Scientist: The target is a response regulatory domain-containing protein from Sphingobacteriaceae, and its sequence is MNAQVKVLIADDNELMQTVMKALFSRLLHNPEIVVCANLKDTFSRLQQQSFDFLLLDINMPGGDSDPQSVQEILAIQPQLKICMFTGNDKNLLSHSYLEAGAIAFIQKDHKIPAALEDVLKSAFK
The starting binder is a nanobody, numbered sequentially along the chain: QVQLQESGGGLVQAGGSLRLSCAASGNTDASKGVGWYRQAPGKEREFVAAIFGTTFTLYADSVKGRFTISRDNAKNTVYLQMNSLKPEDTAVYYCASILYNYWGQGTQVTVSS

Predicted starting complex, target first:
Amino acid sequence: MNAQVKVLIADDNELMQTVMKALFSRLLHNPEIVVCANLKDTFSRLQQQSFDFLLLDINMPGGDSDPQSVQEILAIQPQLKICMFTGNDKNLLSHSYLEAGAIAFIQKDHKIPAALEDVLKSAFK
Amino acid sequence: QVQLQESGGGLVQAGGSLRLSCAASGNTDASKGVGWYRQAPGKEREFVAAIFGTTFTLYADSVKGRFTISRDNAKNTVYLQMNSLKPEDTAVYYCASILYNYWGQGTQVTVSS
């Protein structure tokens, strides 16, 4: 990885935002990290700036993301690597999001650090 | 159902140490992803440290090398060992379950010069 990775975190949970920023900074070399707290702001920011990686929460105030959201985001930035992020059971949900074009699906549990490291190694090898 | 209880705060001289505890009751998974945050008067709440499981730890730059976060699985308790305390560490310290977005009530830490 020879360039600064640009990360967008879309999650309304301030605790998670803060922790995930620190985790991305530990796993990536000097990343640029932007946080949005809802889907509307996420779409708006994607129209303004290019990113390499999106961590996208499913449940957010003002509207949940769904597999169509993934398709719409990729229409804006076709090269964006999208990782879904959920408190729900990923085994029940992941198929439809991966078919829509997400590259990975992380469940919000104590394994987040290992799961994210694996996704990033695969995405930016 | 999930309850987090902070303890161990108090008044300490600069250069001193304190150990904060965050005991979880109810859903024991709540203690498997815990963060410590602090808020000084007139300032925004800031991240201090986090632990996932027992081994993966994260620290704010302002506390690296001085604070250590750890978890005791048997007691479902997360600790924040605070060494070399400075007056700017004065704040209410909160533990929170990152996974369940649940906060404790806070414990005051005051560091006198």
């Amino acid at each position: 990885m020879n360039a600064q990775v640009k990360v967008l975190i879309a999650d309304d949970n301030e605790l998670m935002q803060t922790v995930m920023k620190a985790l991305f900074s530990r796993l990536l070399h000097n990343p640029e990290i932007v946080v949005c707290a809802n889907l509307k702001d996420t779409f708006s920011r994607l129209q303004q700036q290019s990113f390499d990686f999106l961590l996208l929460d499913i449940n957010m105030p003002g509207g949940d993301s769904d597999p169509q959201s993934v398709q719409e985001i990729l229409a804006i930035q076709p090269q964006l690597k999208i990782c879904m992020f959920t408190g729900n059971d990923k085994n029940l949900l992941s198929h439809s999001y991966l078919e829509a074009g997400a590259i990975a699906f992380i469940q919000k549990d104590h394994k987040i650090p290992a799961a994210l490291e694996d996704v990033l190694k695969s995405a930016f090898k | 159902q999930v309850q987090l209880q902070e303890s161990g705060g108090g008044l300490v001289q600069a250069g001193g140490s304190l150990r904060l505890s965050c005991a979880a009751s109810g859903n024991t998974d709540a203690s498997k992803g815990v963060g410590w945050y602090r808020q000084a008067p007139g300032k925004e709440r800031e991240f201090v440290a986090a632990i996932f499981g027992t081994t993966f730890t994260l620290y704010a730059d302002s506390v690296k090398g001085r604070f250590t976060i750890s978890r005791d699985n048997a007691k479902n308790t997360v600790y924040l060992q605070m060494n070399s305390l400075k007056p700017e560490d004065t704040a209410v310290y909160y533990c929170a379950s990152i996974l369940y977005n649940y906060w404790g009530q806070g414990t005051q830490v005051t560091v006198s010069s």
Everything said here about structure and binding comes from computed models, not from experiments.

Scientist: The first step is N101Q, in CDR3 of the binder. What happens?

Colleague: N101Q is predicted to boost binding, so Q101 enters the reference. In the starting design, N101 only just reaches target residues N13 and L15. Q101 settles against N13 and forms a hydrogen bond with it. Glutamine has the same amide group as asparagine on a longer side chain, so the extra reach probably helps.

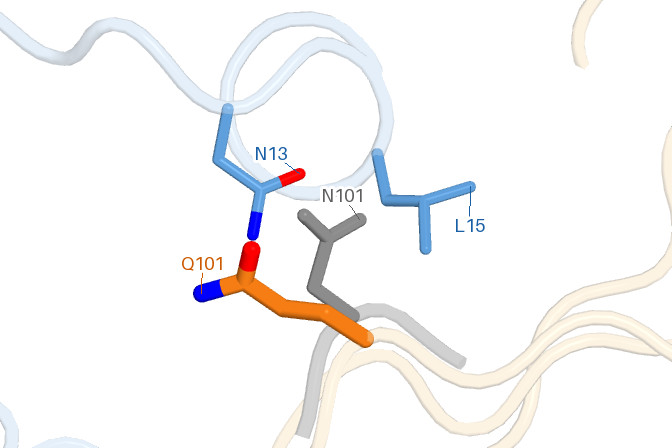
N101Q in close-up, with the old side chain in gray, the new one in orange and target residues N13 and L15 in blue. Only one of the repeated predictions is pictured each time, with dashes for its possible hydrogen bonds; some don't hold up in repeat predictions, and the text doesn't count them.

Scientist: Next come two substitutions together, K32T in CDR1 and L58M in CDR2. How does the pair do?

Colleague: The modelled interaction gets much weaker, and the reference keeps K32 and L58. K32 rests against the target's H110, while T32 has no lasting contact. L58 sits on A22, L23 and R26; M58 still covers A22 and L23 and adds V19, but lets go of R26. Elsewhere, binder residue Y37 loses a hydrogen bond to T18, and L99 moves from D109 to K108. Threonine is shorter than lysine, which may explain the lost H110 contact, but the pair can't tell us which substitution does the damage.

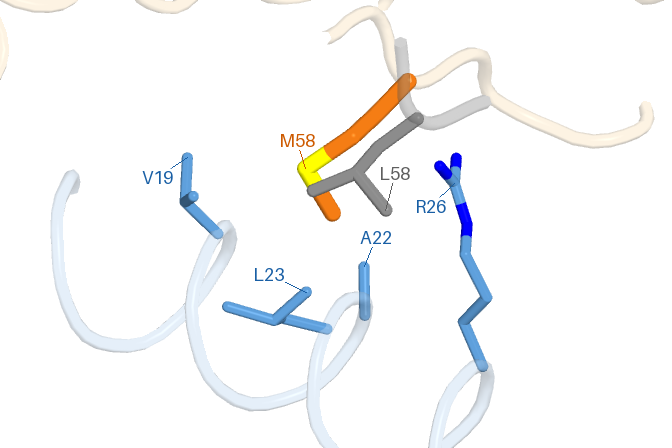
L58M in close-up, with target residues V19, A22, L23 and R26.

Scientist: What about I98V alone, in CDR3?

Colleague: It is predicted to diminish binding, so I98 stays. The contacts at the position itself don't explain why. I98 lies against M16 and V19 of the target; V98 keeps both, also touches L15, and its backbone hydrogen-bonds to N13. The one recorded loss is at a distance, where L58 no longer touches R26. Valine is slightly smaller than isoleucine, but nothing here shows that size is the cause.

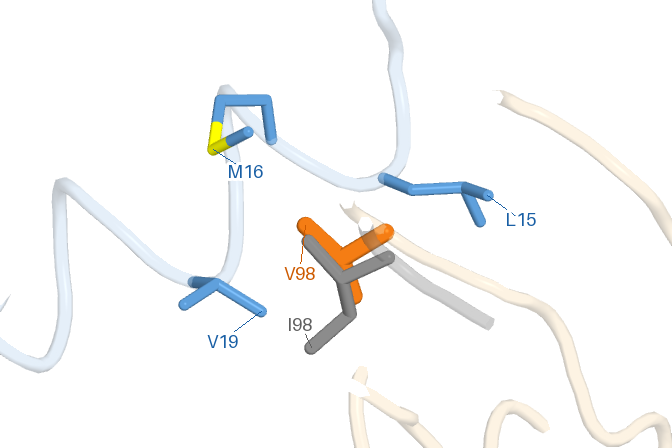
I98V in close-up, with target residues L15, M16 and V19.

Scientist: L99R replaces a greasy CDR3 side chain with a charged one. Does the target accept it?

Colleague: The modelled interaction gets weaker, and L99 remains in the reference. L99 packs against D109 and H110. R99 gives up both and comes only marginally close to N13, while F47 in the binder's framework loses V19. Arginine is long and positively charged, so it probably can't stand in for leucine's compact, nonpolar contact.

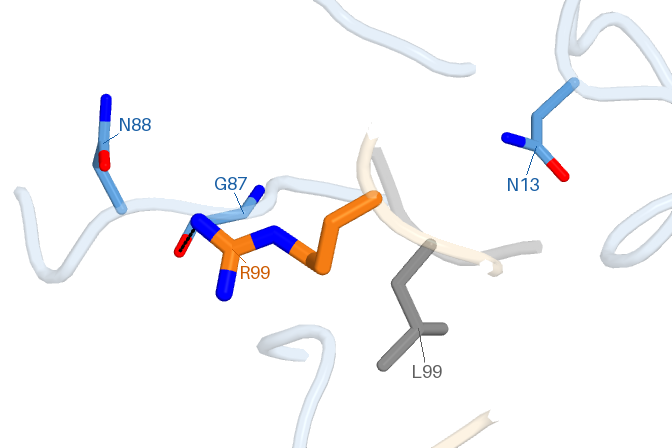
L99R in close-up, with the old binder laid onto the new pose and target residues N13, G87 and N88 drawn.

Scientist: Now a small change in CDR2, T57S. Does it matter?

Colleague: Predicted binding is about the same, and the reference keeps T57. With either residue, position 57 makes a hydrogen bond to R26 through its backbone. Since the side chain isn't making that bond, trimming it probably costs little.

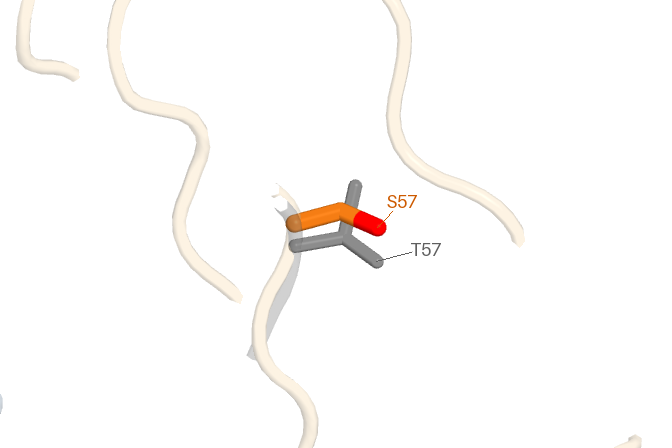
T57S in close-up, with no target residue close enough to be drawn.

Scientist: The next step pairs G33I in CDR1 with T57A in CDR2. What does the model say?

Colleague: The pair is predicted to boost binding, and both substitutions join the reference. G33 has no lasting contact with the target, whereas I33 packs against D109 and H110. A57 keeps the backbone hydrogen bond to R26. Around them, L99 trades D109 for K108, Q101 picks up L15, and A96 loses L15. Isoleucine brings a nonpolar side chain where glycine has none, so the new contact at 33 is a plausible source of the gain, though neither substitution is tested alone.

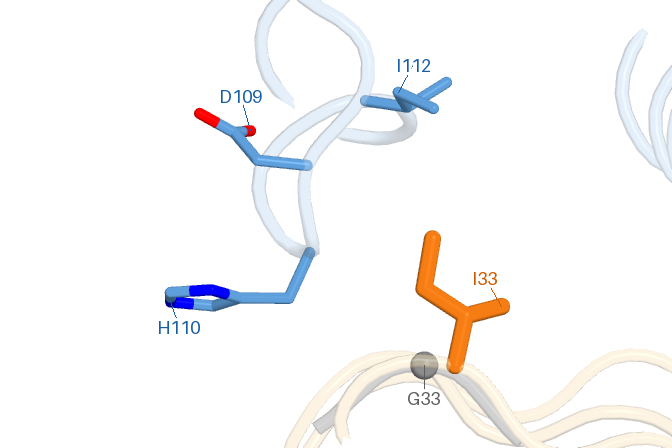
G33I in close-up, with target residues D109, H110 and I112.

Scientist: I98V comes back on this newer reference, now together with D29E in CDR1. Same result as before?

Colleague: No, this time there is essentially no predicted change, and the reference keeps D29 and I98. Neither D29 nor E29 has a lasting contact with the target, and the two share the same negative charge. At 98, isoleucine and valine make the same contacts: the backbone hydrogen bond to N13, plus packing on L15, M16 and V19.

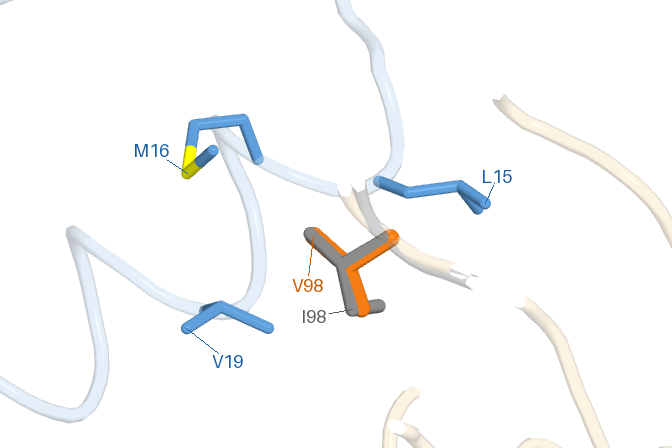
I98V in close-up, with target residues L15, M16 and V19.

Scientist: And K32L by itself?

Colleague: The prediction barely moves, so K32 stays. Lysine and leucine at this CDR1 position both sit at the edge of contact with H110. In this reference, a side chain so loosely engaged probably has little influence, whether charged or greasy.

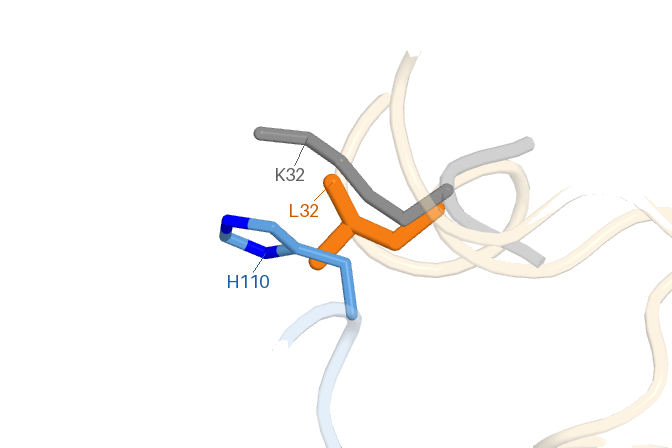
K32L in close-up, with target residue H110.

Scientist: Then I98V alone, without D29E?

Colleague: It is predicted to leave binding about level, and I98 is retained. V98 again matches I98 contact for contact, on N13, L15, M16 and V19. The same substitution looked unfavorable in the earlier reference, before I33 and A57 were present, so its effect may depend on the surrounding design. The contacts don't show how.

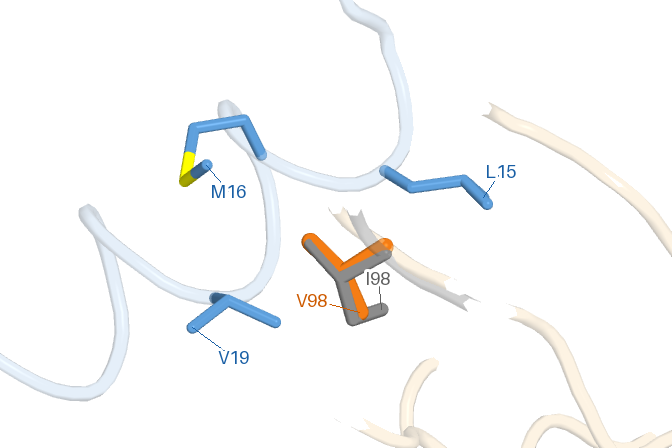
I98V alone in close-up, with target residues L15, M16 and V19.

Scientist: A57Q puts a larger, polar side chain in CDR2. Any effect?

Colleague: Hardly any is predicted, and A57 stays. Q57 keeps the backbone hydrogen bond to R26 and gains no other contact. As with T57S, the backbone seems to do the work here, so the side chain has some freedom.

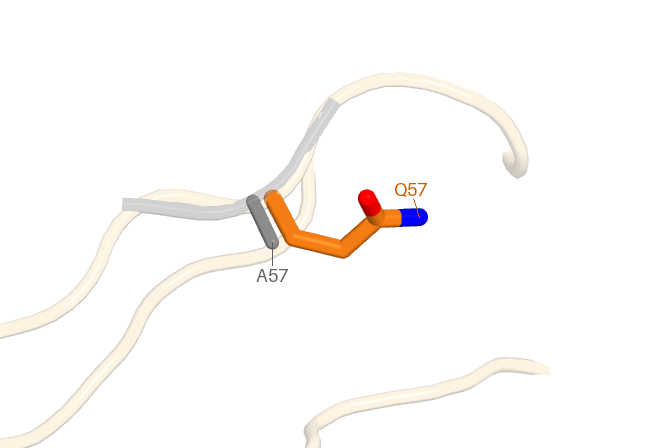
A57Q in close-up, with no target residue close enough to be drawn.

Scientist: Four substitutions come next: G53N and F56W in CDR2, L99Y and Q101D in CDR3. How does the set fare?

Colleague: The modelled interaction gets much weaker, and none of the four is kept. There is one local gain, as the N53 side chain hydrogen-bonds to the backbone of H110. Against that, W56 holds L23 and R26 but loses P113, Y99 gives up K108 for a marginal approach to N13, and D101 loses both N13 and L15. The binder also shifts on the target: F47 drops V19 and A22, and the backbone bond from A57 to R26 disappears, while Y37 gains E14 and I98 gains K108. With so much moving at once, the blame can't be assigned to any one substitution.

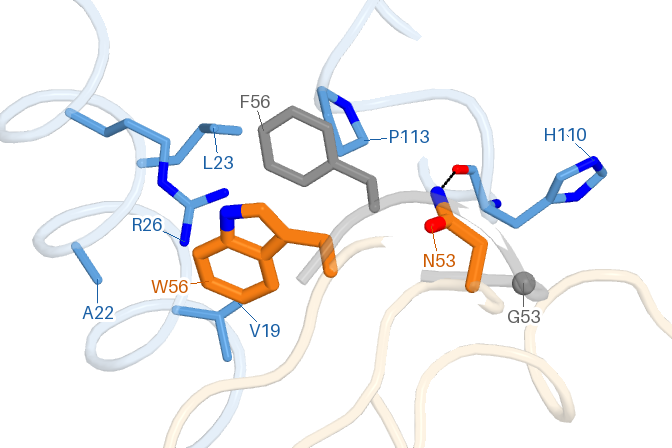
F56W and G53N in close-up, with target residues V19, A22, L23, R26, H110 and P113.

Scientist: What about F52Y in CDR2 with Q101N in CDR3?

Colleague: The pair is predicted to diminish binding, so F52 and Q101 remain. The listed contacts don't account for it. Y52 still packs on V19, H110, I112 and P113, and N101 still touches N13 and L15. Tyrosine does add a polar hydroxyl to a ring in a largely nonpolar setting, which could carry a cost, but Q101N also undoes an earlier favorable substitution. The two effects can't be separated.

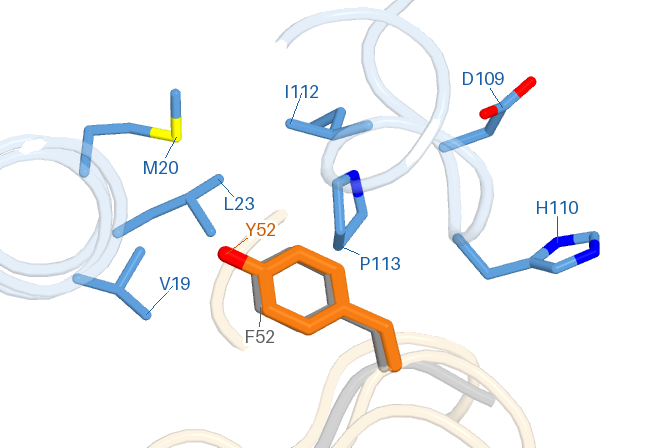
F52Y in close-up, with target residues V19, M20, L23, D109, H110, I112 and P113.

Scientist: A30V, in CDR1?

Colleague: No meaningful change is predicted, and A30 stays. Neither alanine nor valine makes lasting contact with the target, so a little more nonpolar bulk here has nothing to press against.

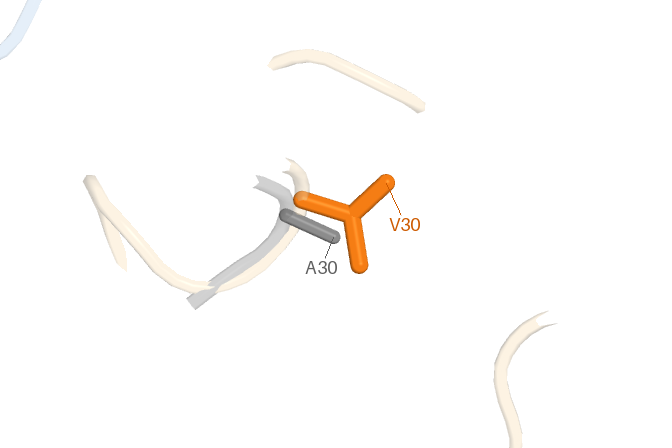
A30V in close-up, with no target residue close enough to be drawn.

Scientist: Another set of four: K32L in CDR1, G53A and T55G in CDR2, and I98V in CDR3. Two of these have been seen alone. What do they do together?

Colleague: Together they are predicted to boost binding, and all four enter the reference. L32 now packs properly on H110, A53 does too where G53 only grazed it, and neighboring T54 joins them. Position 55 has no lasting contact before or after, and V98 repeats the contacts of I98. There are losses as well: I33 loses its packing on D109 and H110, and F47 lets go of V19. The added nonpolar contact around H110 may explain the gain. K32L and I98V were each neutral alone in the previous reference, so the benefit may come from G53A, T55G or the combination.

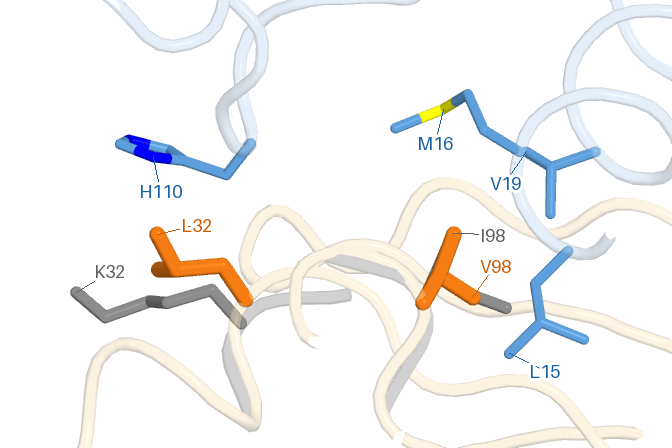
I98V and K32L in close-up, with target residues L15, M16, V19 and H110.

Scientist: A30I goes one size larger than A30V. Does that reach anything?

Colleague: It doesn't, and predicted binding stays about where it was, so A30 is kept. I30 has no lasting target contact, just like the alanine. The position seems to lie outside the working interface.

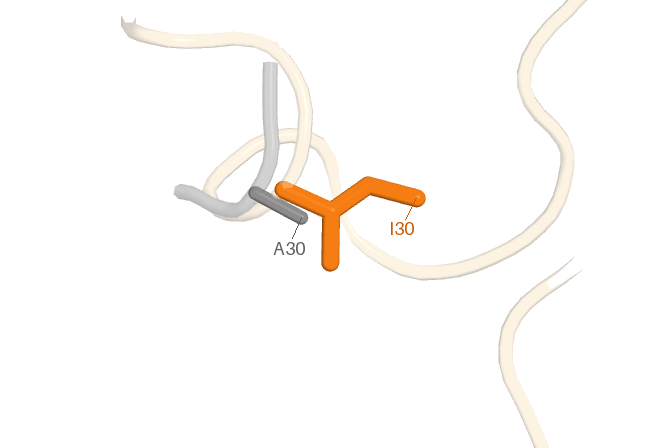
A30I in close-up, with no target residue close enough to be drawn.

Scientist: Now I33F in CDR1 with T54S, A57T and L58V in CDR2. What is the outcome?

Colleague: The set is predicted to diminish binding severely, and the reference is unchanged. F33 does pack on M16 and V19, where I33 has only marginal contacts, and both F47 and A50 gain V19. But S54 loses H110, V58 keeps A22 and L23 while losing R26, and L32 and F52 both come away from H110. T57 holds the backbone bond to R26. The loss of packing around H110 may outweigh the new contacts on V19, though no single substitution can be held responsible.

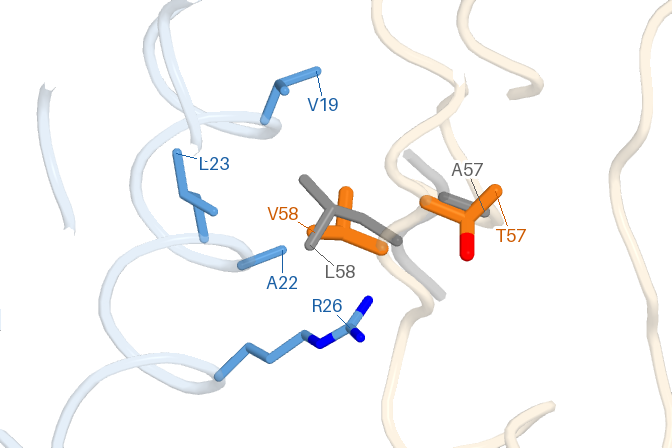
L58V and A57T in close-up, with target residues V19, A22, L23 and R26.

Scientist: F52T is a single substitution in CDR2. How much rests on that phenylalanine?

Colleague: A great deal, by this prediction: the modelled interaction gets far weaker, and F52 stays. F52 packs on V19, H110, I112 and P113, while T52 only brushes V19. The binder shifts, too. L32 gains D109 and I33 gains L15 and V19, but Y37 loses T18 altogether, including a hydrogen bond, and F47 loses A22. Threonine is small and partly polar, so it probably can't replace the broad nonpolar surface of the ring.

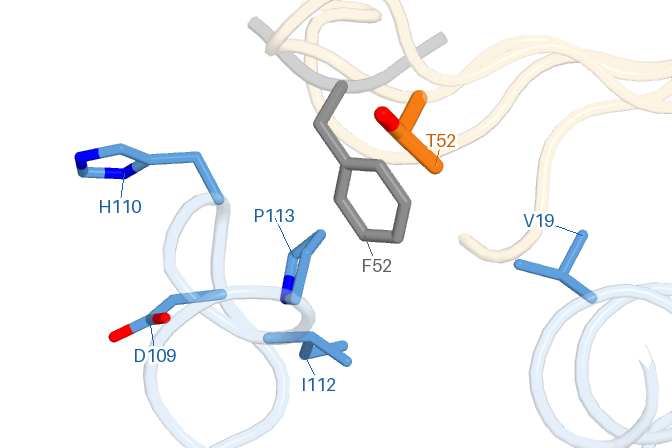
F52T in close-up, with target residues V19, D109, H110, I112 and P113.

Scientist: And F52V, F56N, A57Q and L58N, all in CDR2?

Colleague: Predicted binding drops drastically, and all four are rejected. The model doesn't settle on a trustworthy arrangement, so the new contacts can't be read. In the reference, F52, F56 and L58 together cover V19, A22, L23, R26, H110, I112 and P113. Replacing three large nonpolar side chains with smaller or polar ones probably removes much of that packing. A57Q was neutral alone in an earlier reference, but the set doesn't show how the other three share the damage.

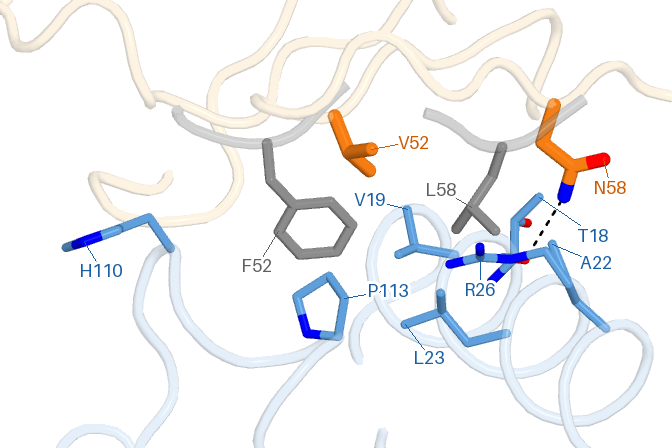
F52V and L58N in close-up, with target residues T18, V19, A22, L23, R26, H110 and P113.

Scientist: So which design stands as the overall best?

Colleague: The one that took in K32L, G53A, T55G and I98V, on top of N101Q, G33I and T57A. It is predicted to bind far better than the starting design, and its modelled interface is confident. Its sequence is QVQLQESGGGLVQAGGSLRLSCAASGNTDASLIVGWYRQAPGKEREFVAAIFATGFALYADSVKGRFTISRDNAKNTVYLQMNSLKPEDTAVYYCASVLYQYWGQGTQVTVSS

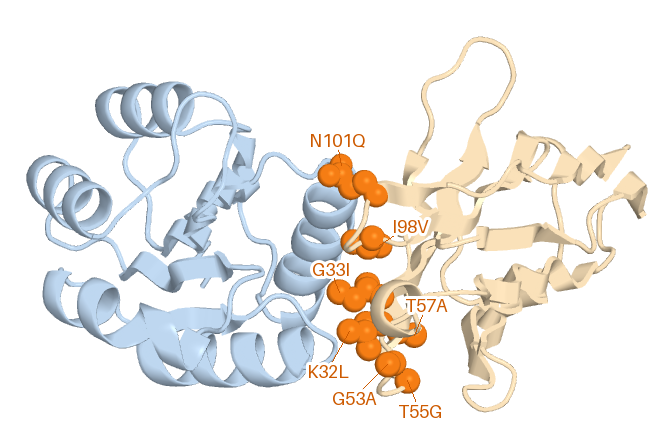
The whole final complex, with the target in pale blue, the binder in pale orange and the side chains that differ from the start as orange spheres.

Scientist: What does this target want from a binder, then?

Colleague: Above all, the predictions favor a nonpolar CDR2 surface against V19, A22, L23, I112 and P113, with R26 and H110 at its edges. F52 has the clearest support: threonine alone is very costly, and tyrosine and valine appear only in weaker sets. F56 and L58 also look worth keeping, but their replacements were never tested alone.

Scientist: And the other loops?

Colleague: In CDR3, position 101 favors a neutral side chain long enough to engage N13. Glutamine beats asparagine in the one isolated comparison, and aspartate appears only in a losing set. Position 99 favors leucine; arginine is worse alone, and tyrosine falls in a losing set. Position 98 accepts isoleucine or valine in the later reference. Near H110, modest nonpolar residues such as L32 and A53 belong to a favorable combination, and I33 arrived in another, but their individual shares are unproven.

Scientist: Where is there freedom, and what should be avoided?

Colleague: Position 57 tolerates several side chains, since its backbone makes the bond to R26, and position 30 seems indifferent to added bulk. The predictions advise against shrinking F52, putting a charge at 99, or changing several CDR2 contact residues at once. Y37, F47 and W103 also touch the target, but they were never varied, so their importance remains an inference from the model.